# Designing a nanobody against a Bacillus PLAT domain-containing protein

The target is a PLAT domain-containing protein from Bacillus.

Target sequence: MGYYVDFKTGTVKDSGTDATVTLVIQDEQNKPHRFEISDTNGNCFESGSYTSFSLHPANDLGNINTINVSHDNTGTNPGWYLEFVIIRKDGEYWSFPYSGWISQNTSLSISLEKFPLPLSSNTIIKEIPKPKEEGLS

Starting nanobody, numbered sequentially along the chain: EVQLVESGGGLVQPGGSLRLSCTASGMKYIFFIMGWYRQAPGNQRELAATINFFGRTNYADSVKGRFTISRDKNTVYLQMNSLKPEDTAVYYCHLEEFPRGSGSDEYWGQGTQVTVSS

The predicted pose of the binder on its target:
């Protein structure tokens, strides 16, 4: 299945992380789908970054209401300030605002609920660029 | 073409208030961060406040409790209260749009002068 996930890392001091990030998506039947996001080629979660990854779940996930985002707290400055997550498939979007820390001093794992609105009602979007793809296991 | 139209700067006494506005047109994407950066003479441009599509805000420590950023569709407002001489700067509207997988684009307004002096 052709899913993408977008992460926006904040711009406050030390927002970025080199820790290994895990995304869990609850499908429409509340079954979890786990994705470990590793980047051996660069820093996907640097301060201010907006990074997209291809996801290949075995089945259609249906409507997505809840995700979990976590990291393994590795590296020298592992705390991560996450602004929001977007999940996309075939012109559908599920968005998950946060604007908060994922850190040992707060929580290394957070559950996020979908932002409850049709995103198309107030936007002027004519074209959507093809995302950059990165491998996921 | 993305365009940012700014207004609302001026001269004000210490303790006074001003309200800046910025309207974005020609945007290509749904998701964005808009806000205000400021630059005093001889300094680098620094963040003052941002708001994203979802309504979440961030503030520089130097303005927390005094500035309030808000958004109505593609227009953002910066309410600046309890102004101090050190708030004197050119204030620039900033827009960052988030394309899906191609990185992001950023745009800057022309700037509006805010001067706080007695």
């Amino acid at each position: 299945m052709g899913y993408y996930v977008d992460f926006k890392t904040g711009t406050v001091k030390d927002s970025g992380t080199d820790a290994t990030v895990t995304l869990v998506i609850q499908d429409e039947q509340n079954k979890p789908h786990r994705f470990e996001i590793s980047d051996t080629n660069g820093n996907c979660f640097e301060s201010g970054s907006y990074t997209s990854f291809s996801l290949h779940p075995a089945n259609d996930l249906g409507n997505i209401n809840t995700i979990n985002v976590s990291h393994d707290n590795t590296g020298t400055n592992p705390g991560w300030y996450l602004e929001f997550v977007i999940i996309r498939k075939d012109g559908e979007y599920w968005s998950f605002p946060y604007s908060g820390w994922i850190s040992q001093n707060t929580s290394l794992s957070i559950s996020l609920e979908k932002f409850p609105l049709p995103l198309s009602s107030n936007t002027i979007i004519k074209e959507i660029p093809k995302p950059k793809e990165e491998g996921l296991s | 073409e993305v365009q940012l139209v700014e207004s609302g700067g001026g001269l004000v006494q210490p303790g006074g208030s001003l309200r800046l506005s910025c309207t974005a047109s020609g945007m290509k994407y749904i998701f964005f961060i808009m806000g205000w950066y400021r630059q005093a003479p001889g300094n680098q441009r620094e963040l003052a406040a941002t708001i994203n599509f979802f309504g979440r805000t961030n503030y520089a420590d130097s303005v927390k409790g005094r500035f309030t950023i808000s958004r109505d569709k593609n227009t953002v407002y910066l309410q600046m209260n309890s102004l101090k001489p050190e708030d004197t700067a050119v204030y620039y509207c900033h827009l960052e749009e988030f394309p899906r997988g191609s990185g992001s684009d950023e745009y800057w307004g022309q700037g509006t002068q805010v001067t706080v002096s007695s």

All complexes described here are computer models, so every binding outcome is a prediction rather than a measurement.

## CDR3 at the target's Lys8, Tyr50 and Phe84

The first variant changes the binder's phenylalanine 98 to tyrosine. Phe98, in CDR3, rests against the target's Lys8, Tyr50 and Phe84. With the starting design as the baseline, the mutation lowers predicted affinity. No reliable binding pose emerges, so one can only infer that the added hydroxyl is hard to accommodate. The starting design remains the current lead.

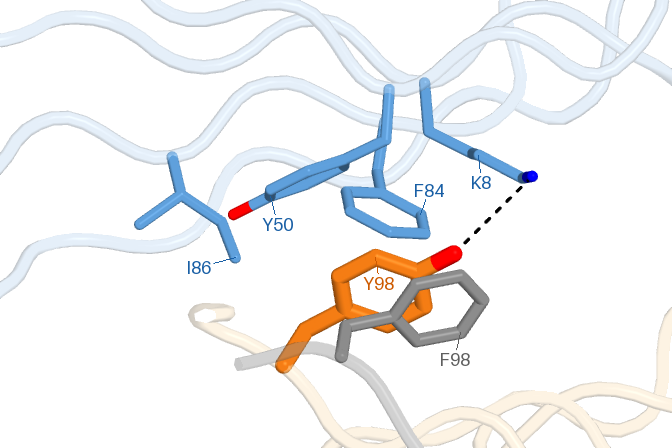
Phenylalanine 98 to tyrosine, with the old side chain in gray, the new one in orange, and the target's Lys8, Tyr50, Phe84 and Ile86 in blue. Throughout, dashed lines are the polar contacts of just the one model drawn; only those that persist from model to model count as bonds in the text.

Changing phenylalanine 98 to valine offers the same three target residues a small, branched side chain. The predicted effect on binding is strongly detrimental. The pose is again uncertain, but valine probably lacks the reach and flat surface of the ring.

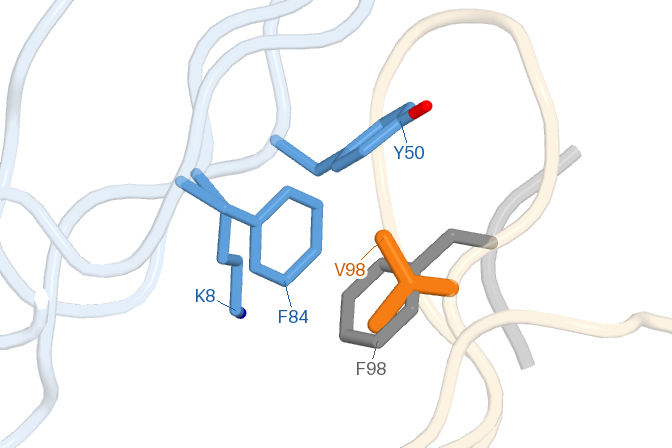
Phenylalanine 98 to valine, beside the target's Lys8, Tyr50 and Phe84.

Mutating phenylalanine 98 to aspartate puts a negative charge where the ring meets the target's Lys8 and its aromatic neighbors. In the models, this variant binds far less favorably than the current lead and cannot be placed with confidence. Together, these substitutions suggest that the site prefers a plain aromatic ring, even over a possible charge partner for the lysine.

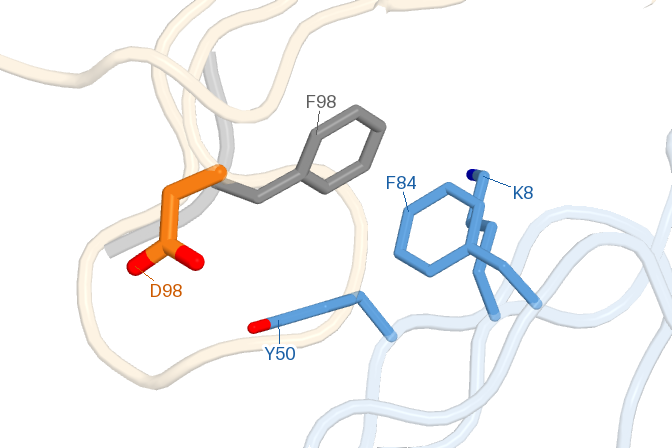
Phenylalanine 98 to aspartate, laid onto the earlier pose with the target's Lys8, Tyr50 and Phe84.

## CDR2 and the patch around the target's Ser95

Two CDR2 mutations come together: phenylalanine 54 to tyrosine and asparagine 58 to phenylalanine. Phe54 lies against the target's Phe84, Ser95, Pro97 and Phe115, while Asn58 hydrogen bonds to the target's Tyr81. The binder is now predicted to bind much less readily. With no dependable pose, the cost cannot be assigned to either the new hydroxyl or the new ring.

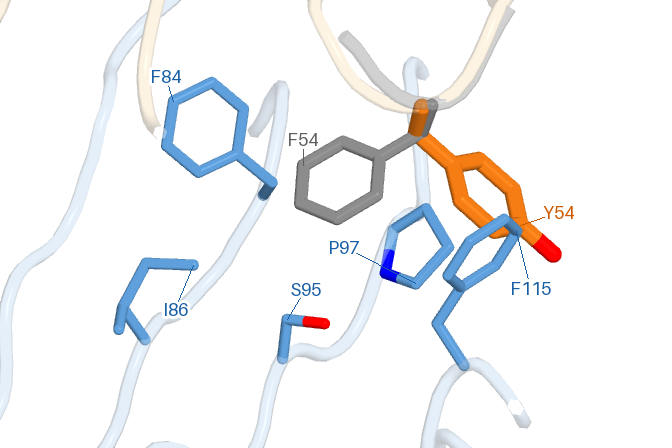
Phenylalanine 54 to tyrosine, laid onto the earlier pose with the target's Phe84, Ile86, Ser95, Pro97 and Phe115.

Changing only phenylalanine 54 to tryptophan presents a larger ring to that mostly nonpolar patch. The computed affinity far exceeds that of the current lead, and the mutation is carried forward. Trp54 keeps the old packing partners and adds a hydrogen bond to the target's Ser95. The pose shifts, bringing the binder's Ile33 onto the target's Phe84 and its Arg100 onto the target's Tyr50. The indole probably suits this site because it combines a broad surface with an NH donor.

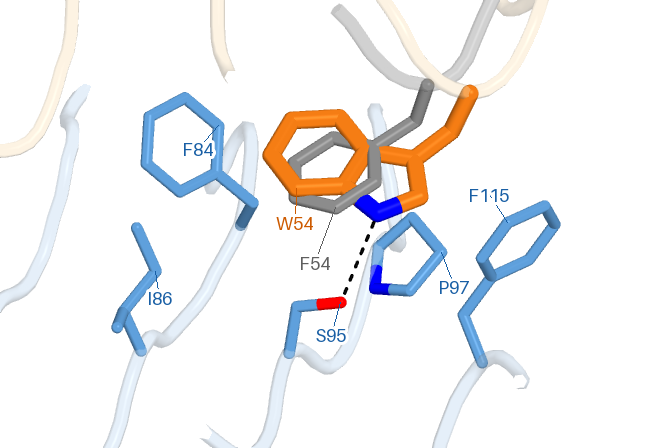
Phenylalanine 54 to tryptophan, among the target's Phe84, Ile86, Ser95, Pro97 and Phe115.

## The middle of CDR3

The next mutation is arginine 100 to serine. The binder's Arg100 leans on the target's Tyr50 but sits near the like charge of the target's Lys8. Relative to the current lead, the mutation lowers predicted affinity. Ser100 makes no lasting contact, and the pose shifts. The binder's Ser104 reaches Tyr50, but its Phe31, Ile33 and Pro99 leave the target's Leu117, Phe84 and Arg88, respectively. The lost packing seems to outweigh any relief from repulsion.

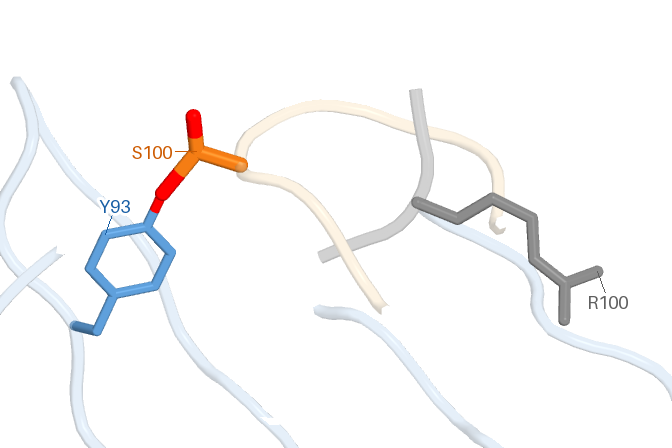
Arginine 100 to serine near the target's Tyr93, with the old binder laid onto the new pose.

Changing the binder's proline 99 to tyrosine replaces a compact ring that touches the target's Arg88 and Tyr93. The modeled effect is severely detrimental, and no trustworthy pose results. Tyrosine may be too bulky, or the loop may depend on proline's restricted backbone.

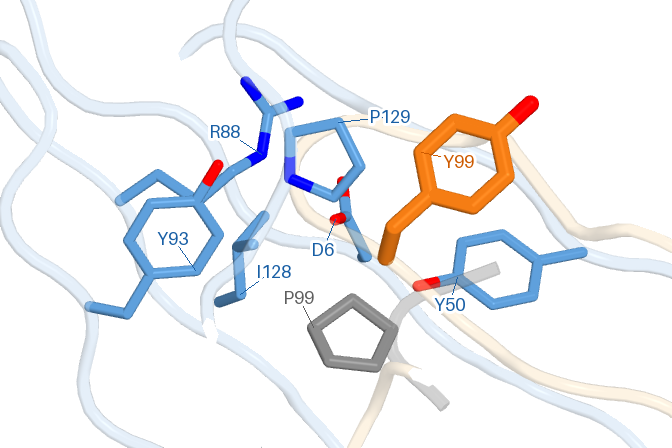
Proline 99 to tyrosine, with target residues including Tyr50, Arg88 and Tyr93.

## Contacts along CDR1 and CDR2

Mutating asparagine 58 to leucine removes a CDR2 amide that, in the current lead, hydrogen bonds to the target's Tyr81 and Glu83. The modeled variant binds about as favorably as the lead and is not adopted. Leu58 meets the target's Val12, while a shift in pose takes the binder's Ile33 off the target's Phe84. The new nonpolar contact may offset the losses, or those contacts may contribute little.

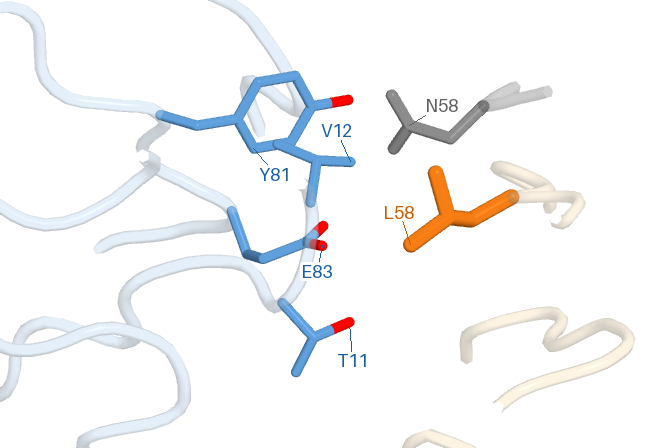
Asparagine 58 to leucine, near the target's Thr11, Val12, Tyr81 and Glu83.

In CDR1, tyrosine 29 to arginine is paired with isoleucine 33 to threonine. Tyr29 only grazes the target's Thr123, Ile124, Glu127 and Pro129, whereas Ile33 sits against the target's Lys8 and Phe84. The binder is now expected to bind more readily, and both mutations enter the current lead.

Arg29 brushes the target's Glu127, Thr33 has no stable partner, and the binder's Ile30 settles onto the target's Tyr93. Meanwhile, the binder loses its Asn58 hydrogen bonds and the salt bridge from its Glu96 to the target's Lys8. Attraction between Arg29 and Glu127 may help, but the contacts do not clearly explain the gain, and neither mutation can be credited alone.

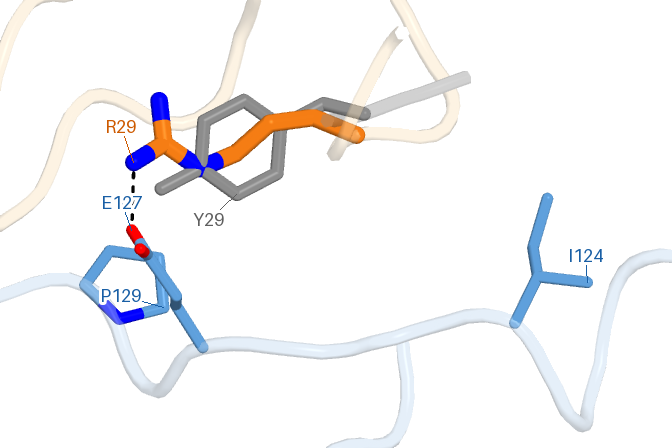
Tyrosine 29 to arginine, near the target's Ile124, Glu127 and Pro129.

Another variant combines phenylalanine 31 to glutamine with arginine 56 to lysine. Phe31, in CDR1, contacts the target's Ile86, Tyr93, Ser95 and Leu117. Arg56, in CDR2, touches the target's Ser99 and hydrogen bonds to the backbone of its Tyr98. Predicted affinity trails that of the current lead by a wide margin.

Gln31 trades the ring's packing for a hydrogen bond to Ser95, while the binder's Trp54 loses its own bond to that serine. Lys56 retains only the Ser99 contact. The binder's Ile30 also leaves Tyr93, and a new backbone hydrogen bond from its Arg100 to the target's Tyr50 apparently cannot compensate. Either mutation, or both, could be responsible.

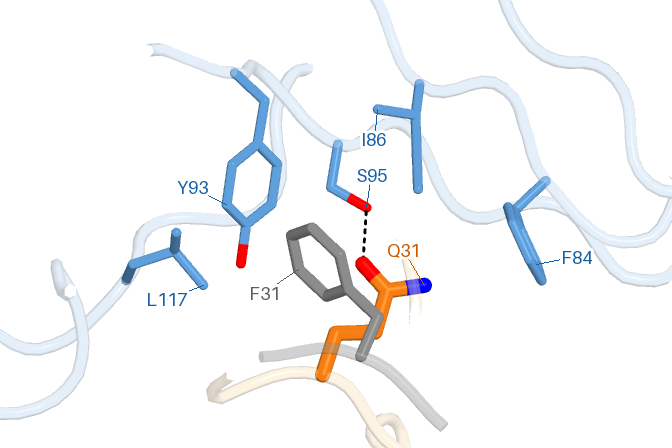
Phenylalanine 31 to glutamine, among the target's Phe84, Ile86, Tyr93, Ser95 and Leu117.

## Small residues in CDR2 and CDR3

Changing glycine 55 to aspartate adds a charge at a CDR2 position with no persistent target contact. The mutation keeps predicted affinity near that of the current lead and is not retained. Asp55 also finds no partner and presumably faces solvent.

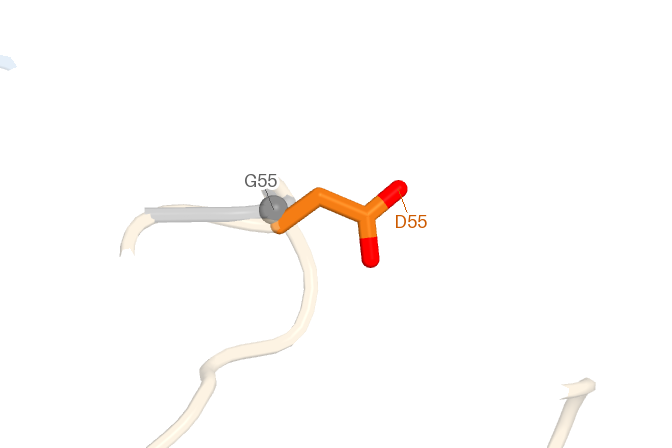
Glycine 55 to aspartate, with no target residue close enough to draw.

In CDR3, serine 102 to tyrosine enlarges a residue that just skims the target's Glu127. The computed effect is essentially neutral, so the lead is unchanged. Tyr102 does not settle against the target, which likely leaves its extra surface unused.

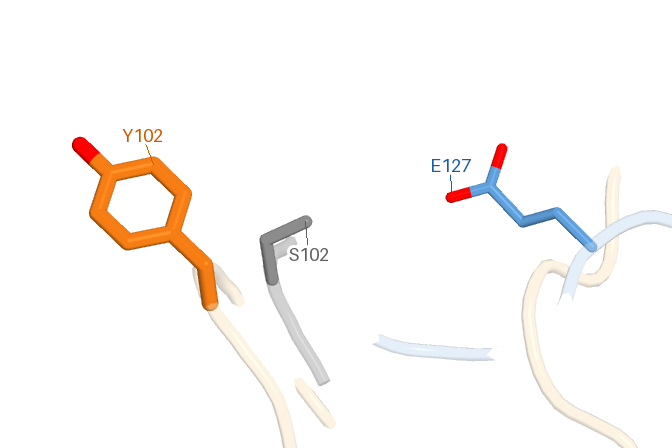
Serine 102 to tyrosine, near the target's Glu127.

## The loops across the target's strands

Reverting tryptophan 54 to phenylalanine removes the indole that covers the target's Phe84, Pro97 and Phe115 and hydrogen bonds to its Ser95. In the modeled complex, the variant binds much less favorably than the current lead. Phe54 touches the same residues but cannot make that bond, and the binder's Phe53 loses contact with the target's Leu117. This supports the idea that the indole's donor matters, perhaps along with its size.

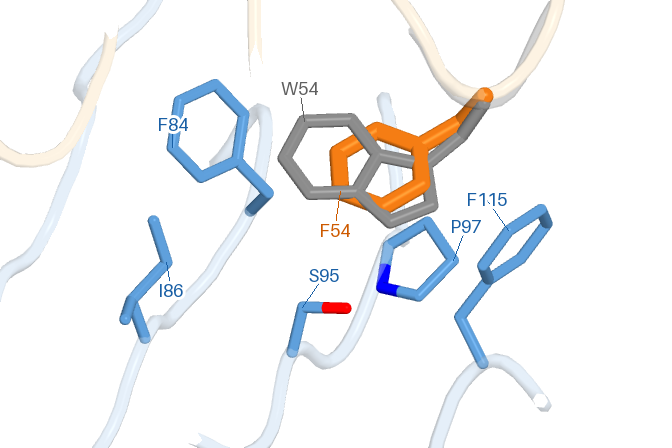
Tryptophan 54 to phenylalanine, among the target's Phe84, Ile86, Ser95, Pro97 and Phe115.

Next, phenylalanine 31 to tyrosine accompanies proline 99 to threonine. Both original residues touch the target's Ile86 and Tyr93; Phe31 also reaches its Ser95 and Leu117, and Pro99 its Arg88. The binder is predicted to bind far less readily, and its pose is unresolved. Added hydroxyls at a packed surface or a looser CDR3 could explain this, but the effects cannot be separated.

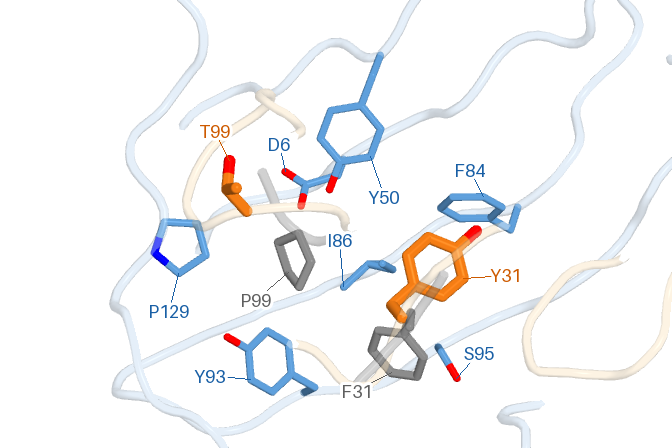
Phenylalanine 31 to tyrosine and proline 99 to threonine, laid onto the earlier pose with target residues including Tyr50, Ile86, Tyr93 and Ser95.

Mutating proline 99 to glutamate introduces an acid where the ring meets the target's Ile86, Arg88 and Tyr93. The computed affinity falls far short of the current lead's. In a shifted pose, Glu99 makes only a backbone hydrogen bond to the target's Tyr50. The binder's Glu96 regains its salt bridge, but its Arg100 now presses against the like-charged Arg88. As with the other replacements, losing proline's shape and rigidity is a plausible cause.

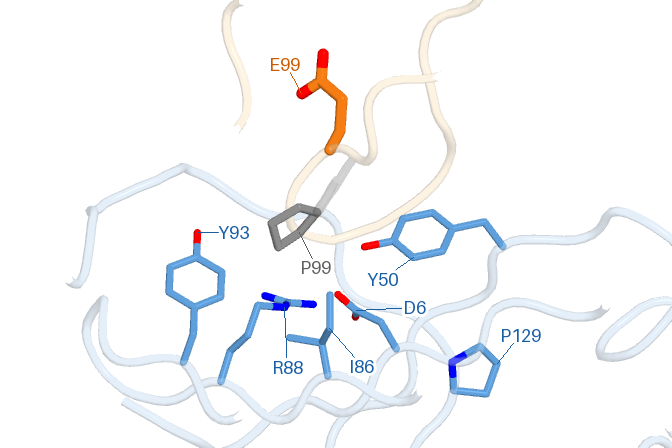
Proline 99 to glutamate, with target residues including Tyr50, Ile86, Arg88 and Tyr93.

Changing tryptophan 54 to asparagine substitutes a small amide for the ring on the patch around the target's Ser95. This lowers predicted affinity relative to the current lead. The binder adopts a different pose, in which Asn54 hydrogen bonds to the target's Glu83 and Ser99. These bonds may partly repay the lost packing, which could explain why the penalty is smaller than for phenylalanine.

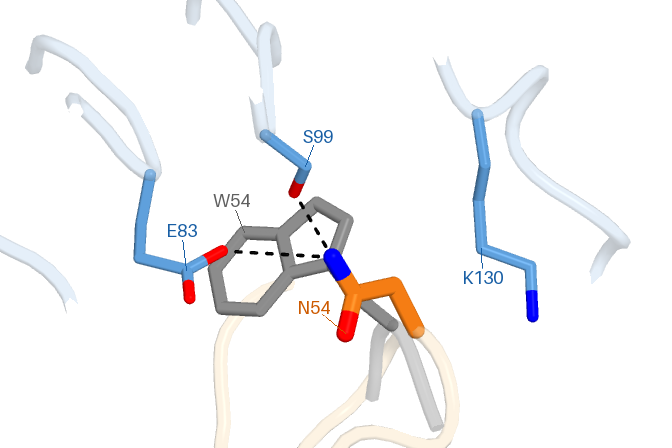
Tryptophan 54 to asparagine near the target's Glu83, Ser99 and Lys130, with the old binder laid onto the new pose.

Mutating arginine 100 to aspartate reverses a CDR3 charge. In the current lead, Arg100 rests on the target's Tyr50 and lies near its Lys132. The predicted effect is favorable, and this variant becomes the lead. Asp100 lies against the target's Arg88 and hydrogen bonds to its Tyr93.

As the pose shifts, the binder's Trp54 and Arg56 gain the target's Ile86 and Pro97, respectively. The binder's Glu96 pairs with the target's Lys8 again, although Pro99 in CDR3 leaves Arg88. Since serine removed the positive charge from an earlier lead without benefit, the gain probably comes from what the carboxylate adds in these basic surroundings.

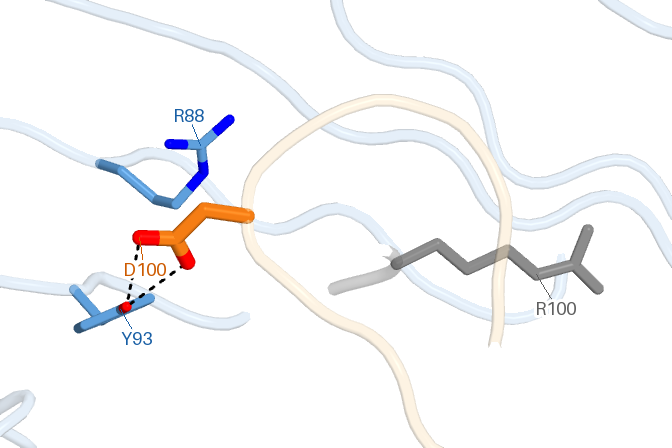
Arginine 100 to aspartate beside the target's Arg88 and Tyr93, with the old binder laid onto the new pose.

In CDR2, tryptophan 54 to tyrosine is combined with arginine 56 to tyrosine. Trp54 covers the target's Phe84, Ile86, Ser95, Pro97 and Phe115, while Arg56 touches the target's Pro97 and Ser99 and bonds to its Tyr98 backbone. The modeled variant binds less favorably than the current lead.

Tyr54 preserves the Ser95 hydrogen bond but misses Ile86, and Tyr56 lies along Pro97, Tyr98 and Ser99 without the backbone bond. The pose shifts, moving the binder's Ile30 from the target's Tyr93 to Ile124 and its Ser104 off the target's Tyr50. The smaller ring and the lost bond may both contribute.

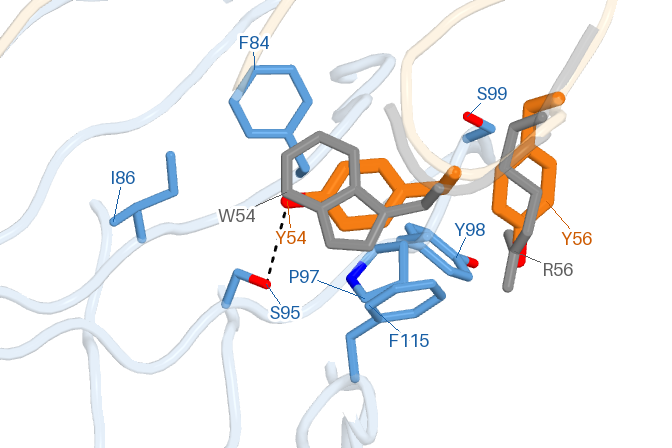
Tryptophan 54 to tyrosine and arginine 56 to tyrosine, with target residues including Phe84, Ser95, Pro97, Tyr98 and Ser99.

## The whole interface

The best design carries tyrosine 29 to arginine, isoleucine 33 to threonine, phenylalanine 54 to tryptophan and arginine 100 to aspartate. It is predicted to bind far better than the starting nanobody, and its interface is modeled with confidence.

Final sequence: EVQLVESGGGLVQPGGSLRLSCTASGMKRIFFTMGWYRQAPGNQRELAATINFWGRTNYADSVKGRFTISRDKNTVYLQMNSLKPEDTAVYYCHLEEFPDGSGSDEYWGQGTQVTVSS

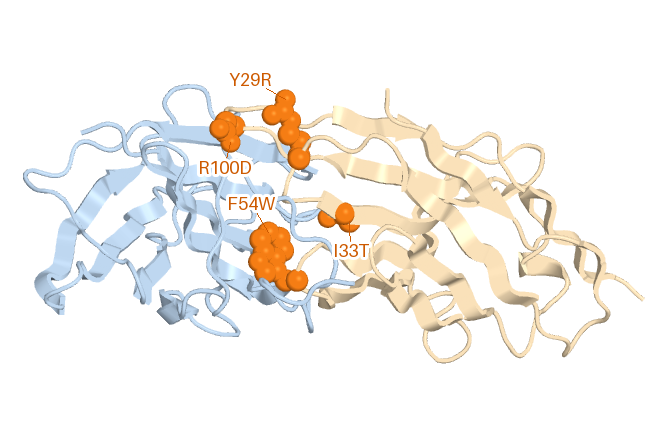
The final complex, with the target in pale blue, the binder in pale orange, and side chains that differ from the start as orange spheres.

The predictions favor a binder that lays aromatic rings across the target's strands. Tryptophan is preferred at position 54, where it covers nonpolar surface and hydrogen bonds to the target's Ser95. Phenylalanine is preferred at 98, against the target's Lys8, Tyr50 and Phe84. The binder's Phe31 and Arg56 also appear worth keeping, although they are changed only alongside other mutations.

In CDR3, the models favor proline at 99 and aspartate at 100, facing the target's Arg88 and Tyr93, while the loop's backbone hydrogen bonds to the target's Tyr50 and Ser52. In CDR1, Arg29 and Thr33 are supported only as a pair. Binder positions 55, 58 and 102 tolerate the substitutions tried without predicted gain. The predictions argue against shrinking the rings at 54 and 98, adding polarity at 98, replacing Pro99, or giving up a packed residue merely to place a charge near its opposite.